Researcher: The target is CT0663, a UPF0301 protein from Chlorobiaceae. Its sequence: MTNEFEILKPGKLLLASANLLDPNFKRTVLLMCEHNEEGSIGFILNKPMEFKVCEAISGFDEIDEPLHMGGPVQVDTVHVLHTRGDVIDGAVEVIPGLFWGGDKEQLSYLINTGVIKASEVRFFLGYAGWSAGQLEAEFEEGSWYTADASSEQVFTDEYERMWSRSVRSKGGEYCYVANSPELPGMN

The starting design is a 91-residue minibinder: LSSNGEVYKPRMEKVLEMLERLVERFAEAEGEEDVEELVRDAREKLDERERKVLIEIVEVNAGLPSDQGLFANLSPQQKALVRSFIRRLKQ

Structure prediction before any mutation:
């Protein structure tokens, strides 16, 4: 019996497997933020850019953190993930305590007044998108492993180890997957 | 994108202008001479950091399946030219 709705839903991490042929997604970690009959939306968590938020977006002069490459779709837009849905109206809760979007003026104001800390937000250029049925097909082809997400993972700066730690956290045979870039017989 | 929160507009005008130019010009590109011209143009108009940002955007789009992304309507030869552009601009 398949647990597809438990495996592919908002709040899950998508972890690139060796079966994923797109070289730009090797060892990538994405957070799925939307998954419905029209498709899916996620953000790459471990691809920081050399462009800081304060340089990229008006109103966030105090955020010296990198902008992240969220994905290839609509790269003229920036999205935000944060933990302050308690004070930001209109945000979508992805997992308990982790929110997507919300009122832009509130976010800017509360950061500038120190109510929201830079460590509680992260900004993404573009997004990764899947059309209806596409992510399910890729999952069945073995392109993605899945894991539960946490807010700590979204806001970590340890990008180089994010994939291997997330894969290893699945336990069992995944510890071998996390430690080896090669599969038996693939040399 | 139907049910997300508000989005922000990035302040990267030169990069976005170059990206629009790349999408337009690769649709008409015929060979490596077109790539060389675009590489020179990117180097003249963008500083080193801006070029790295452009490369990252182009790379994630160039790696998509052939019918998706900014370069979806390009021929296989034109997509090979996009990859050549990335390679040369990195040098």
């Amino acid at each position: 019996m398949t647990n597809e709705f438990e495996i592919l839903k908002p709040g899950k991490l998508l972890l690139a497997s060796a079966n994923l042929l797109d070289p730009n997604f090797k060892r990538t970690v994405l957070l799925m933020c939307e998954h419905n009959e029209e498709g899916s939306i996620g953000f790459i968590l471990n691809k920081p850019m050399e462009f800081k938020v304060c340089e990229a977006i008006s109103g966030f002069d105090e955020i010296d953190e990198p902008l992240h490459m969220g994905g290839p779709v609509q790269v003229d837009t920036v999205h935000v993930l944060h933990t302050r849905g308690d004070v930001i109206d209109g945000a979508v809760e992805v997992i308990p305590g982790l929110f997507w979007g919300g009122d832009k003026e509130q976010l800017s104001y509360l950061i500038n007044t120190g109510v929201i800390k830079a460590s509680e937000v992260r900004f993404f250029l573009g997004y990764a998108g899947w059309s209806a049925g596409q992510l399910e097909a890729e999952f069945e082809e073995g392109s993605w492993y899945t894991a539960d997400a946490s807010s700590e993972q979204v806001f970590t700066d340890e990008y180089e180890r994010m994939w291997s730690r997330s894969v290893r956290s699945k336990g069992g045979e995944y510890c071998y997957v996390a430690n080896s870039p090669e599969l038996p017989g693939m040399n | 994108l139907s049910s997300n929160g508000e989005v922000y507009k990035p302040r990267m005008e030169k990069v976005l202008e170059m990206l629009e130019r790349l999408v337009e010009r690769f649709a008409e590109a015929e060979g490596e001479e077109d790539v060389e011209e675009l590489v020179r143009d990117a180097r003249e108009k963008l500083d080193e950091r801006e070029r790295k940002v452009l490369i990252e955007i182009v790379e994630v789009n160039a790696g998509l399946p052939s019918d998706q992304g900014l370069f979806a309507n390009l021929s296989p030869q034109q997509k090979a030219l996009v990859r050549s552009f990335i390679r040369r601009l990195k040098q």

Where does it sit?

Modeller: Its N-terminal loop lies by the target's Val78 and Lys104, while its first and third helices cover the target's Met49, Phe51, Pro72 and Leu125. All structures and binding outcomes here are computed, with nothing measured.

Researcher: Does E6D/L16W/E56D improve the binder's affinity?

Modeller: No, predicted affinity is poorer. The shorter Asp6 loses a hydrogen bond to the target's Lys104, and Asp56 no longer reaches its Met69. Trp16 reaches the target's Leu125, possibly displacing the binder's Pro10 and Met12, which lose that contact. No single edit can be blamed.

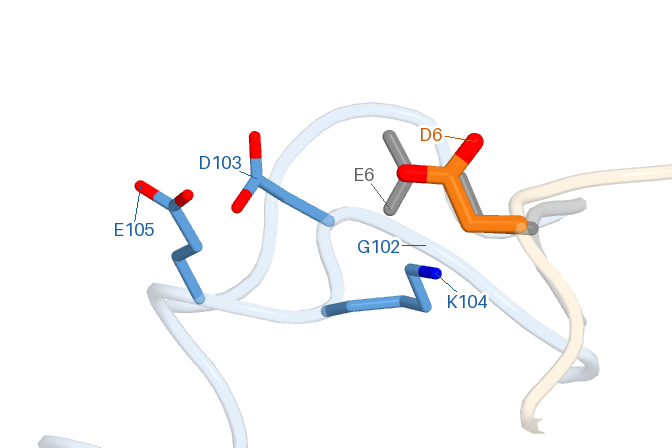
E6D near Lys104 and Glu105, with the old side chain gray, the new one orange and target residues blue. Here and below, any dashes link polar atoms that lie close in one sampled model; the discussion ignores those that don't recur across predictions.

Researcher: Is K9N favourable or unfavourable?

Modeller: Favourable in the prediction, making this mutant the current lead. Lys9 hardly meets the target, whereas Asn9 hydrogen-bonds to the backbone of its Cys54, Glu55 and Ala56. The pose shifts, and the binder's Val7 pairs with the target's Ser58. The gain may reflect this reseated loop more than the amide itself.

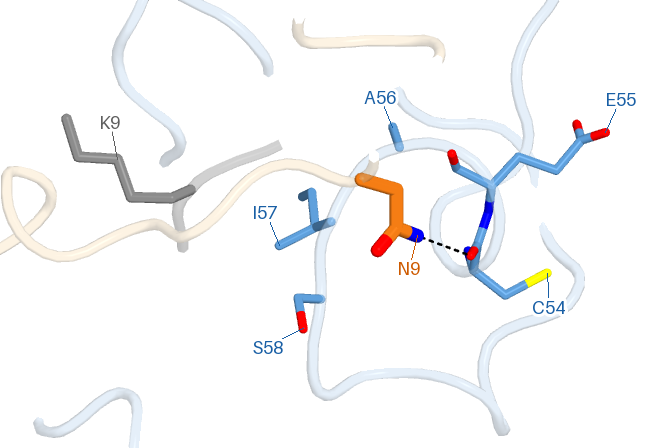
K9N near target Cys54 to Ser58, with the old binder overlaid on the new pose.

Researcher: Is E56Q worse than the current lead?

Modeller: No, it is modelled as equivalent. Like the glutamate, Gln56 rests on the target's Met49 and bonds to its Glu50 backbone. An added bond to the target's Pro48 backbone brings no evident gain.

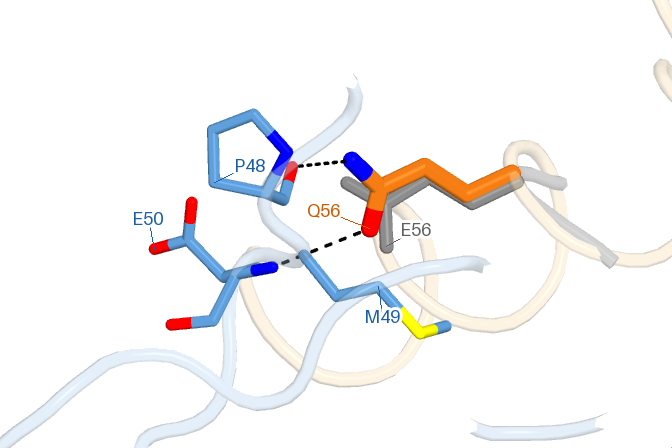
E56Q beside target Pro48, Met49 and Glu50.

Researcher: Does E6Y/M12L/L64F help or hurt?

Modeller: Neither, by prediction. Tyr6 trades a salt bridge with the target's Lys104 for packing on its Ile57 and Phe60. Phe64 adds the target's Phe25 and Ala128, but Leu12 loses its Leu125. Gains and losses may cancel.

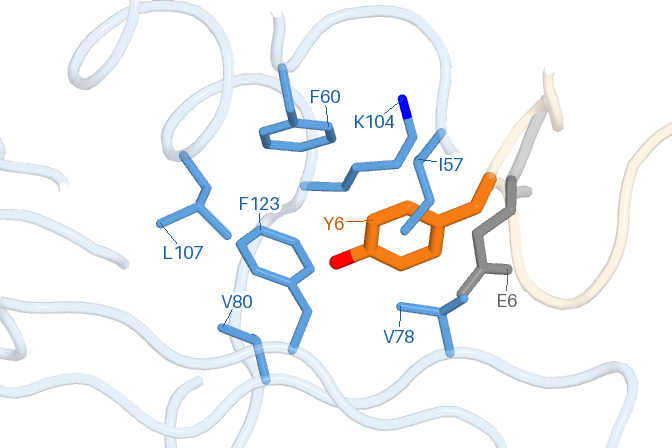
E6Y near target Ile57, Phe60, Val78 and Lys104.

Researcher: Claim: G69S binds better. Do you agree?

Modeller: I disagree; predicted binding is about equal. The binder's Gly69 only grazes the target's Pro72, and serine rests against it, probably too small an addition to matter.

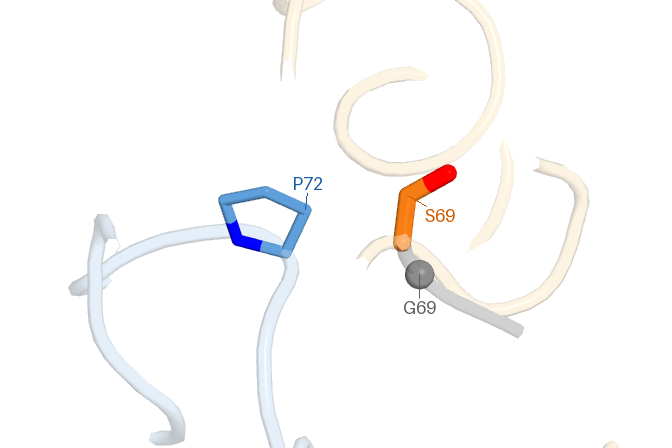
G69S beside target Pro72.

Researcher: Does Y8T/N9F/M12F give better affinity?

Modeller: No, far poorer predicted affinity. Thr8 bonds to the target's Ser58 but loses tyrosine's packing on its Ile57 and Val78. Phe9 gives up Asn9's hydrogen bonds, Phe12 misses the target's Leu125, and the binder's Val7 comes unpaired. The loop's anchoring seems disrupted.

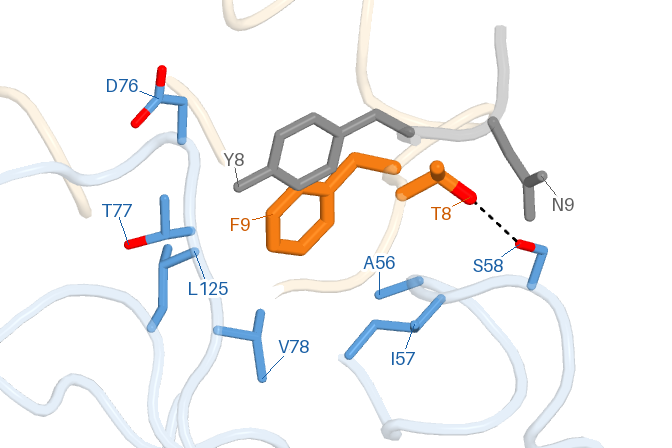
N9F and Y8T near target Ala56, Ser58 and Val78, with the old binder overlaid on the new pose.

Researcher: How favourable or unfavourable is L1Y/Y8H/N61V?

Modeller: It looks neutral in the model. Residue 1 makes no lasting contact either way. His8 leaves the target's Ile57 and Val78 for its Ser58, and Val61 stays on its Pro72 without the hydrogen bond. The contacts don't explain why these losses are tolerated.

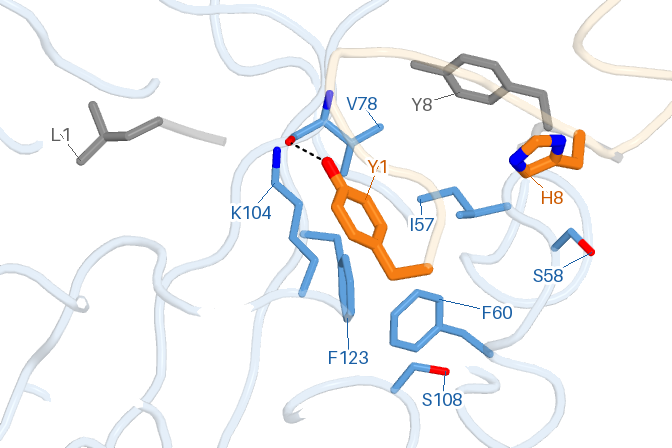
Y8H and L1Y, with target Ile57, Ser58 and Val78.

Researcher: Is Y8Q/E50R/E59F a worse binder?

Modeller: Yes, it is predicted to be far worse. Gln8 swaps tyrosine's contacts for a bond to the target's Ser58, and the binder's Val7 and Asn9 both lose backbone pairing, which may be the main cost. Arg50 settles on the target's Phe51, while Phe59 touches its Asn24 without the former hydrogen bond.

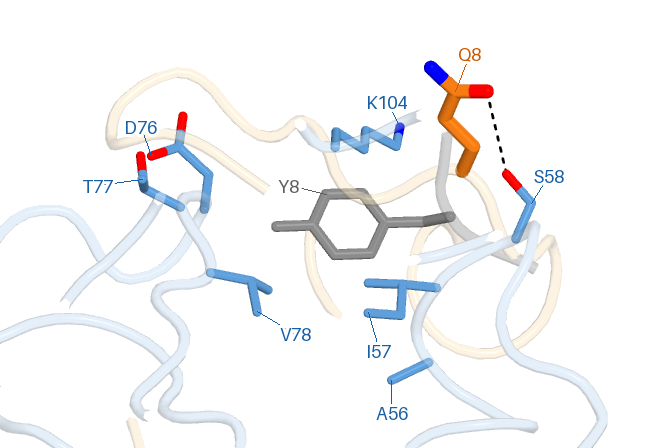
Y8Q near target Ile57, Ser58 and Val78.

Researcher: Would E56Q/N61L/L64M help or hurt?

Modeller: It helps predicted binding, and becomes the current lead. Gln56 again adds a bond to the target's Pro48. Leu61 replaces a hydrogen-bonding contact on the target's Pro72 with a nonpolar one, and flexible Met64 extends from that proline to Phe25 and Ile44. Since E56Q alone is neutral, better coverage of this hydrophobic patch is a plausible cause, though neither of the other edits is isolated.

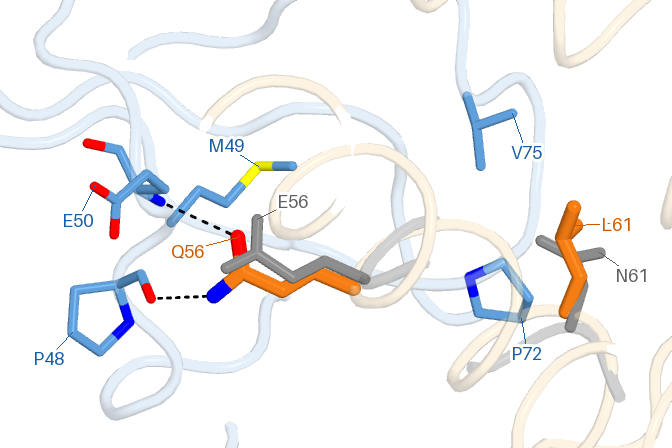
E56Q and N61L near target Pro48, Glu50 and Pro72.

Researcher: Suppose I say S3A/E6Y/R49M binds better.

Modeller: I disagree; it is modelled as about equal. Ala3 exchanges a bond to the target's Thr77 for one to its Asp76 backbone. Tyr6 again trades its salt bridge for packing. Met49 of the binder stays on the target's Glu50 and Phe51 but loses arginine's salt bridges, which therefore seem replaceable.

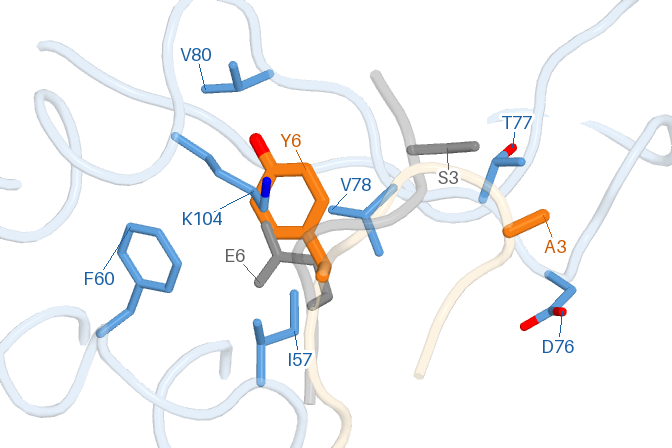
E6Y and S3A near target Phe60, Asp76, Thr77 and Lys104.

Researcher: Does I57L raise affinity?

Modeller: No, expected affinity is about equal. The binder's Leu57 loses the target's Leu125 but keeps its Met49 and Val75, apparently enough hydrophobic contact for this third-helix position.

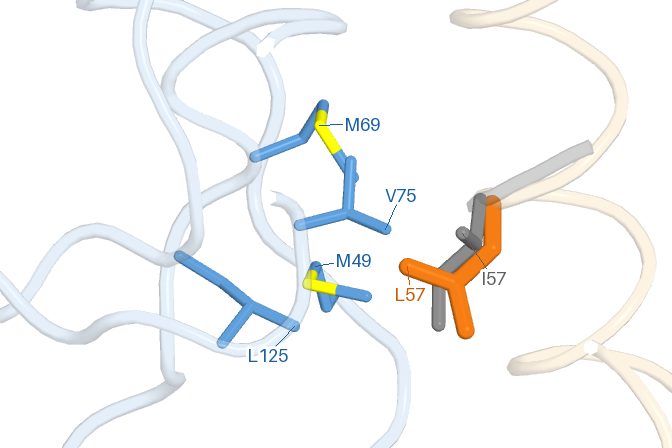
I57L among target Met49, Val75 and Leu125.

Researcher: Would you call N9R favourable?

Modeller: It is neutral in the prediction. Arg9 keeps the bonds to the target's Cys54 and Ala56, loses the one to its Glu55, and forms a salt bridge with its Asp61, seemingly an even exchange.

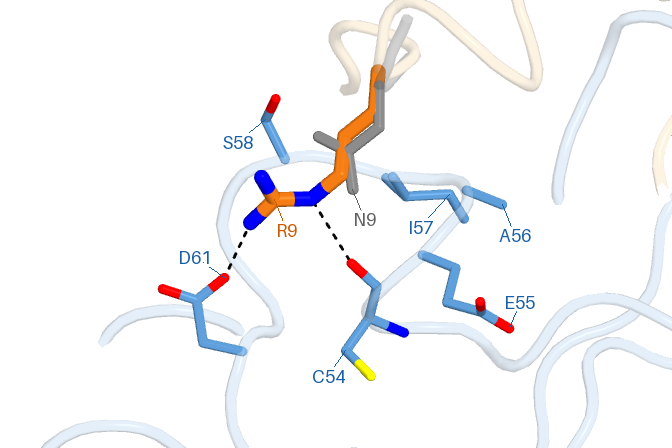
N9R near target Cys54, Ala56 and Asp61.

Researcher: Is Y8F/M12L/V53I worse than the current lead?

Modeller: Yes, predicted binding is worse. Phe8 keeps its packing but loses tyrosine's bond to the target's Asp76. Leu12 retains only the target's Phe51, dropping Ala56 and Leu125, while Ile53 keeps valine's partners. M12L also appears in a neutral mutant, so the cause is uncertain.

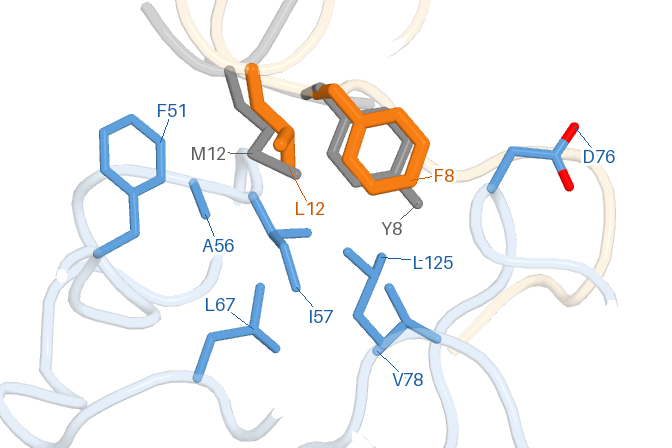
Y8F and M12L near target Phe51, Asp76 and Leu125.

Researcher: Does S2D help or hurt?

Modeller: Neither, according to the model. Serine and aspartate alike make no persistent target contact at this end of the binder.

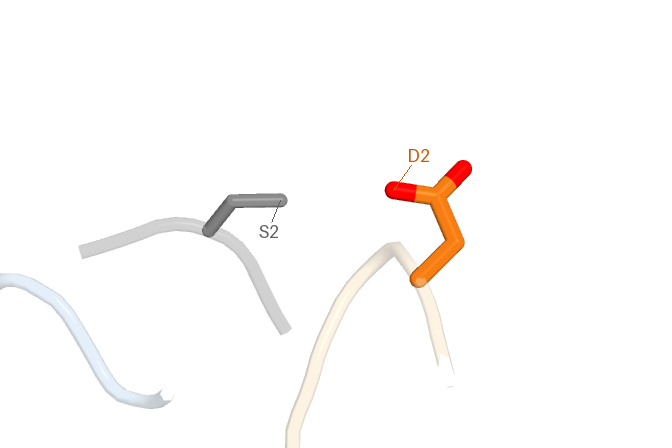
S2D, with the old binder overlaid on the new pose and no target residue close enough to draw.

Researcher: Claim: S3P/E6V/N9K is a better binder. Agree?

Modeller: No, it is predicted to be about equal. Pro3 and Val6 replace polar bonds to the target's Thr77 and Lys104 with packing. Lys9, the starting residue, now bonds to the target's Cys54 and Ala56 and pairs with its Asp61. So the loop's seating may matter more than asparagine itself.

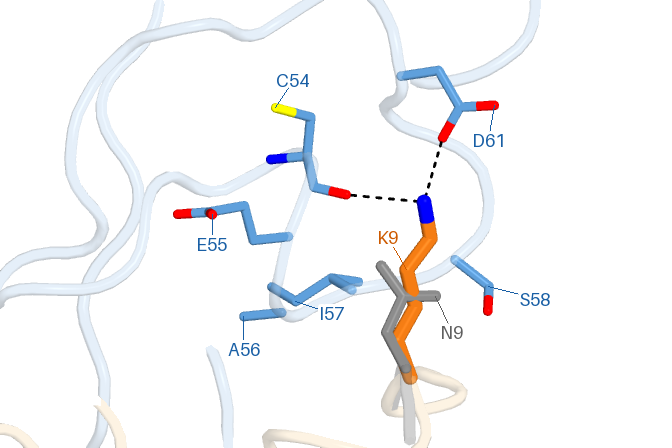
N9K near target Cys54, Ala56 and Asp61.

Researcher: Does I57S give better affinity?

Modeller: No, computed affinity is poorer. The binder's Ser57 touches only the target's Met69, losing Met49, Val75 and Leu125. Unlike leucine, serine is probably too small and polar to cover this surface.

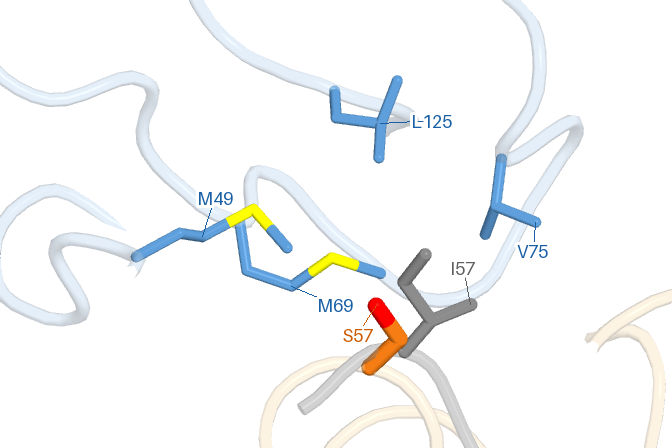
I57S among target Met49, Met69, Val75 and Leu125.

Researcher: Is S3L/Y8E/V53Q favourable or unfavourable?

Modeller: Strongly unfavourable, as modelled. Leu3 leaves the target's Thr77 for its Val80, Lys104 and Phe123. Glu8 abandons tyrosine's packing and pairs with that lysine, while the binder's Glu6 loses its salt bridge and Val7 its backbone pairing. Gln53 adds bonds to the target's Glu50 and Phe51 backbone, which apparently cannot offset the rearranged loop.

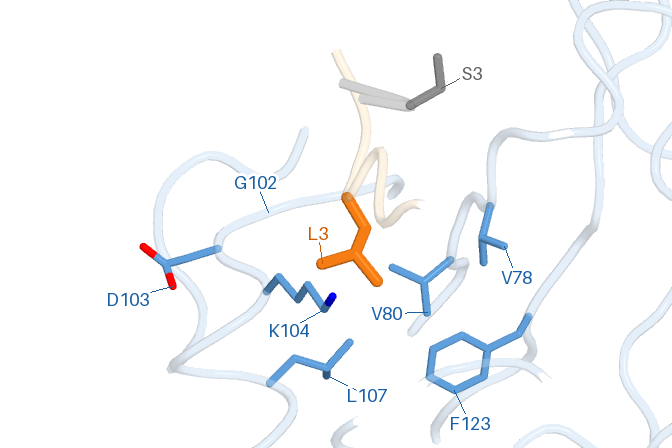
S3L near target Val80, Lys104 and Phe123, with the old binder overlaid on the new pose.

Researcher: Which design is best overall?

Modeller: The one carrying K9N/E56Q/N61L/L64M. Its predicted binding is far better than the start's, with a confidently modelled interface. Its sequence: LSSNGEVYNPRMEKVLEMLERLVERFAEAEGEEDVEELVRDAREKLDERERKVLIQIVEVLAGMPSDQGLFANLSPQQKALVRSFIRRLKQ

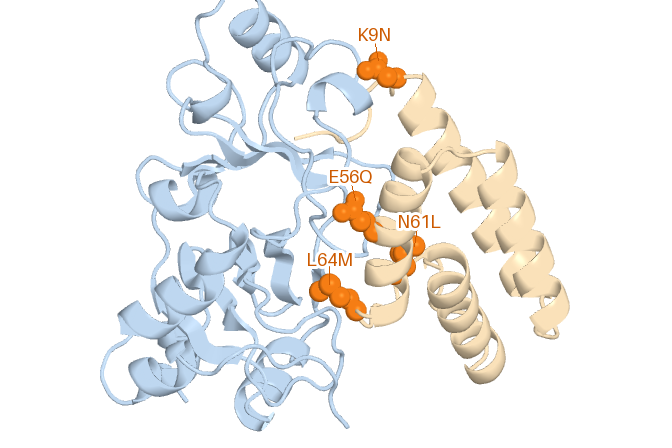
The final complex, target pale blue and binder pale orange, with side chains changed from the start as orange spheres.

Researcher: What does this target want from a binder?

Modeller: The predictions favour a loop at binder positions 7 to 9 hydrogen-bonded along the target's Cys54 to Ser58, with asparagine, arginine or lysine at 9. Keep tyrosine at 8, although histidine is tolerated. All three far worse mutants put threonine, glutamine or glutamate there and lose Val7's pairing, though each carries other edits.

They also favour nonpolar coverage: the binder's Met12 and Val53 on the target's Phe51, isoleucine or leucine at 57 on its Met49 and Val75, and Leu61 with Met64 around its Pro72. Binder position 56 accepts glutamine or glutamate, and 2, 6 and 69 look permissive. Avoid a small polar residue at 57, and avoid new contacts that come at the expense of the loop's backbone bonds.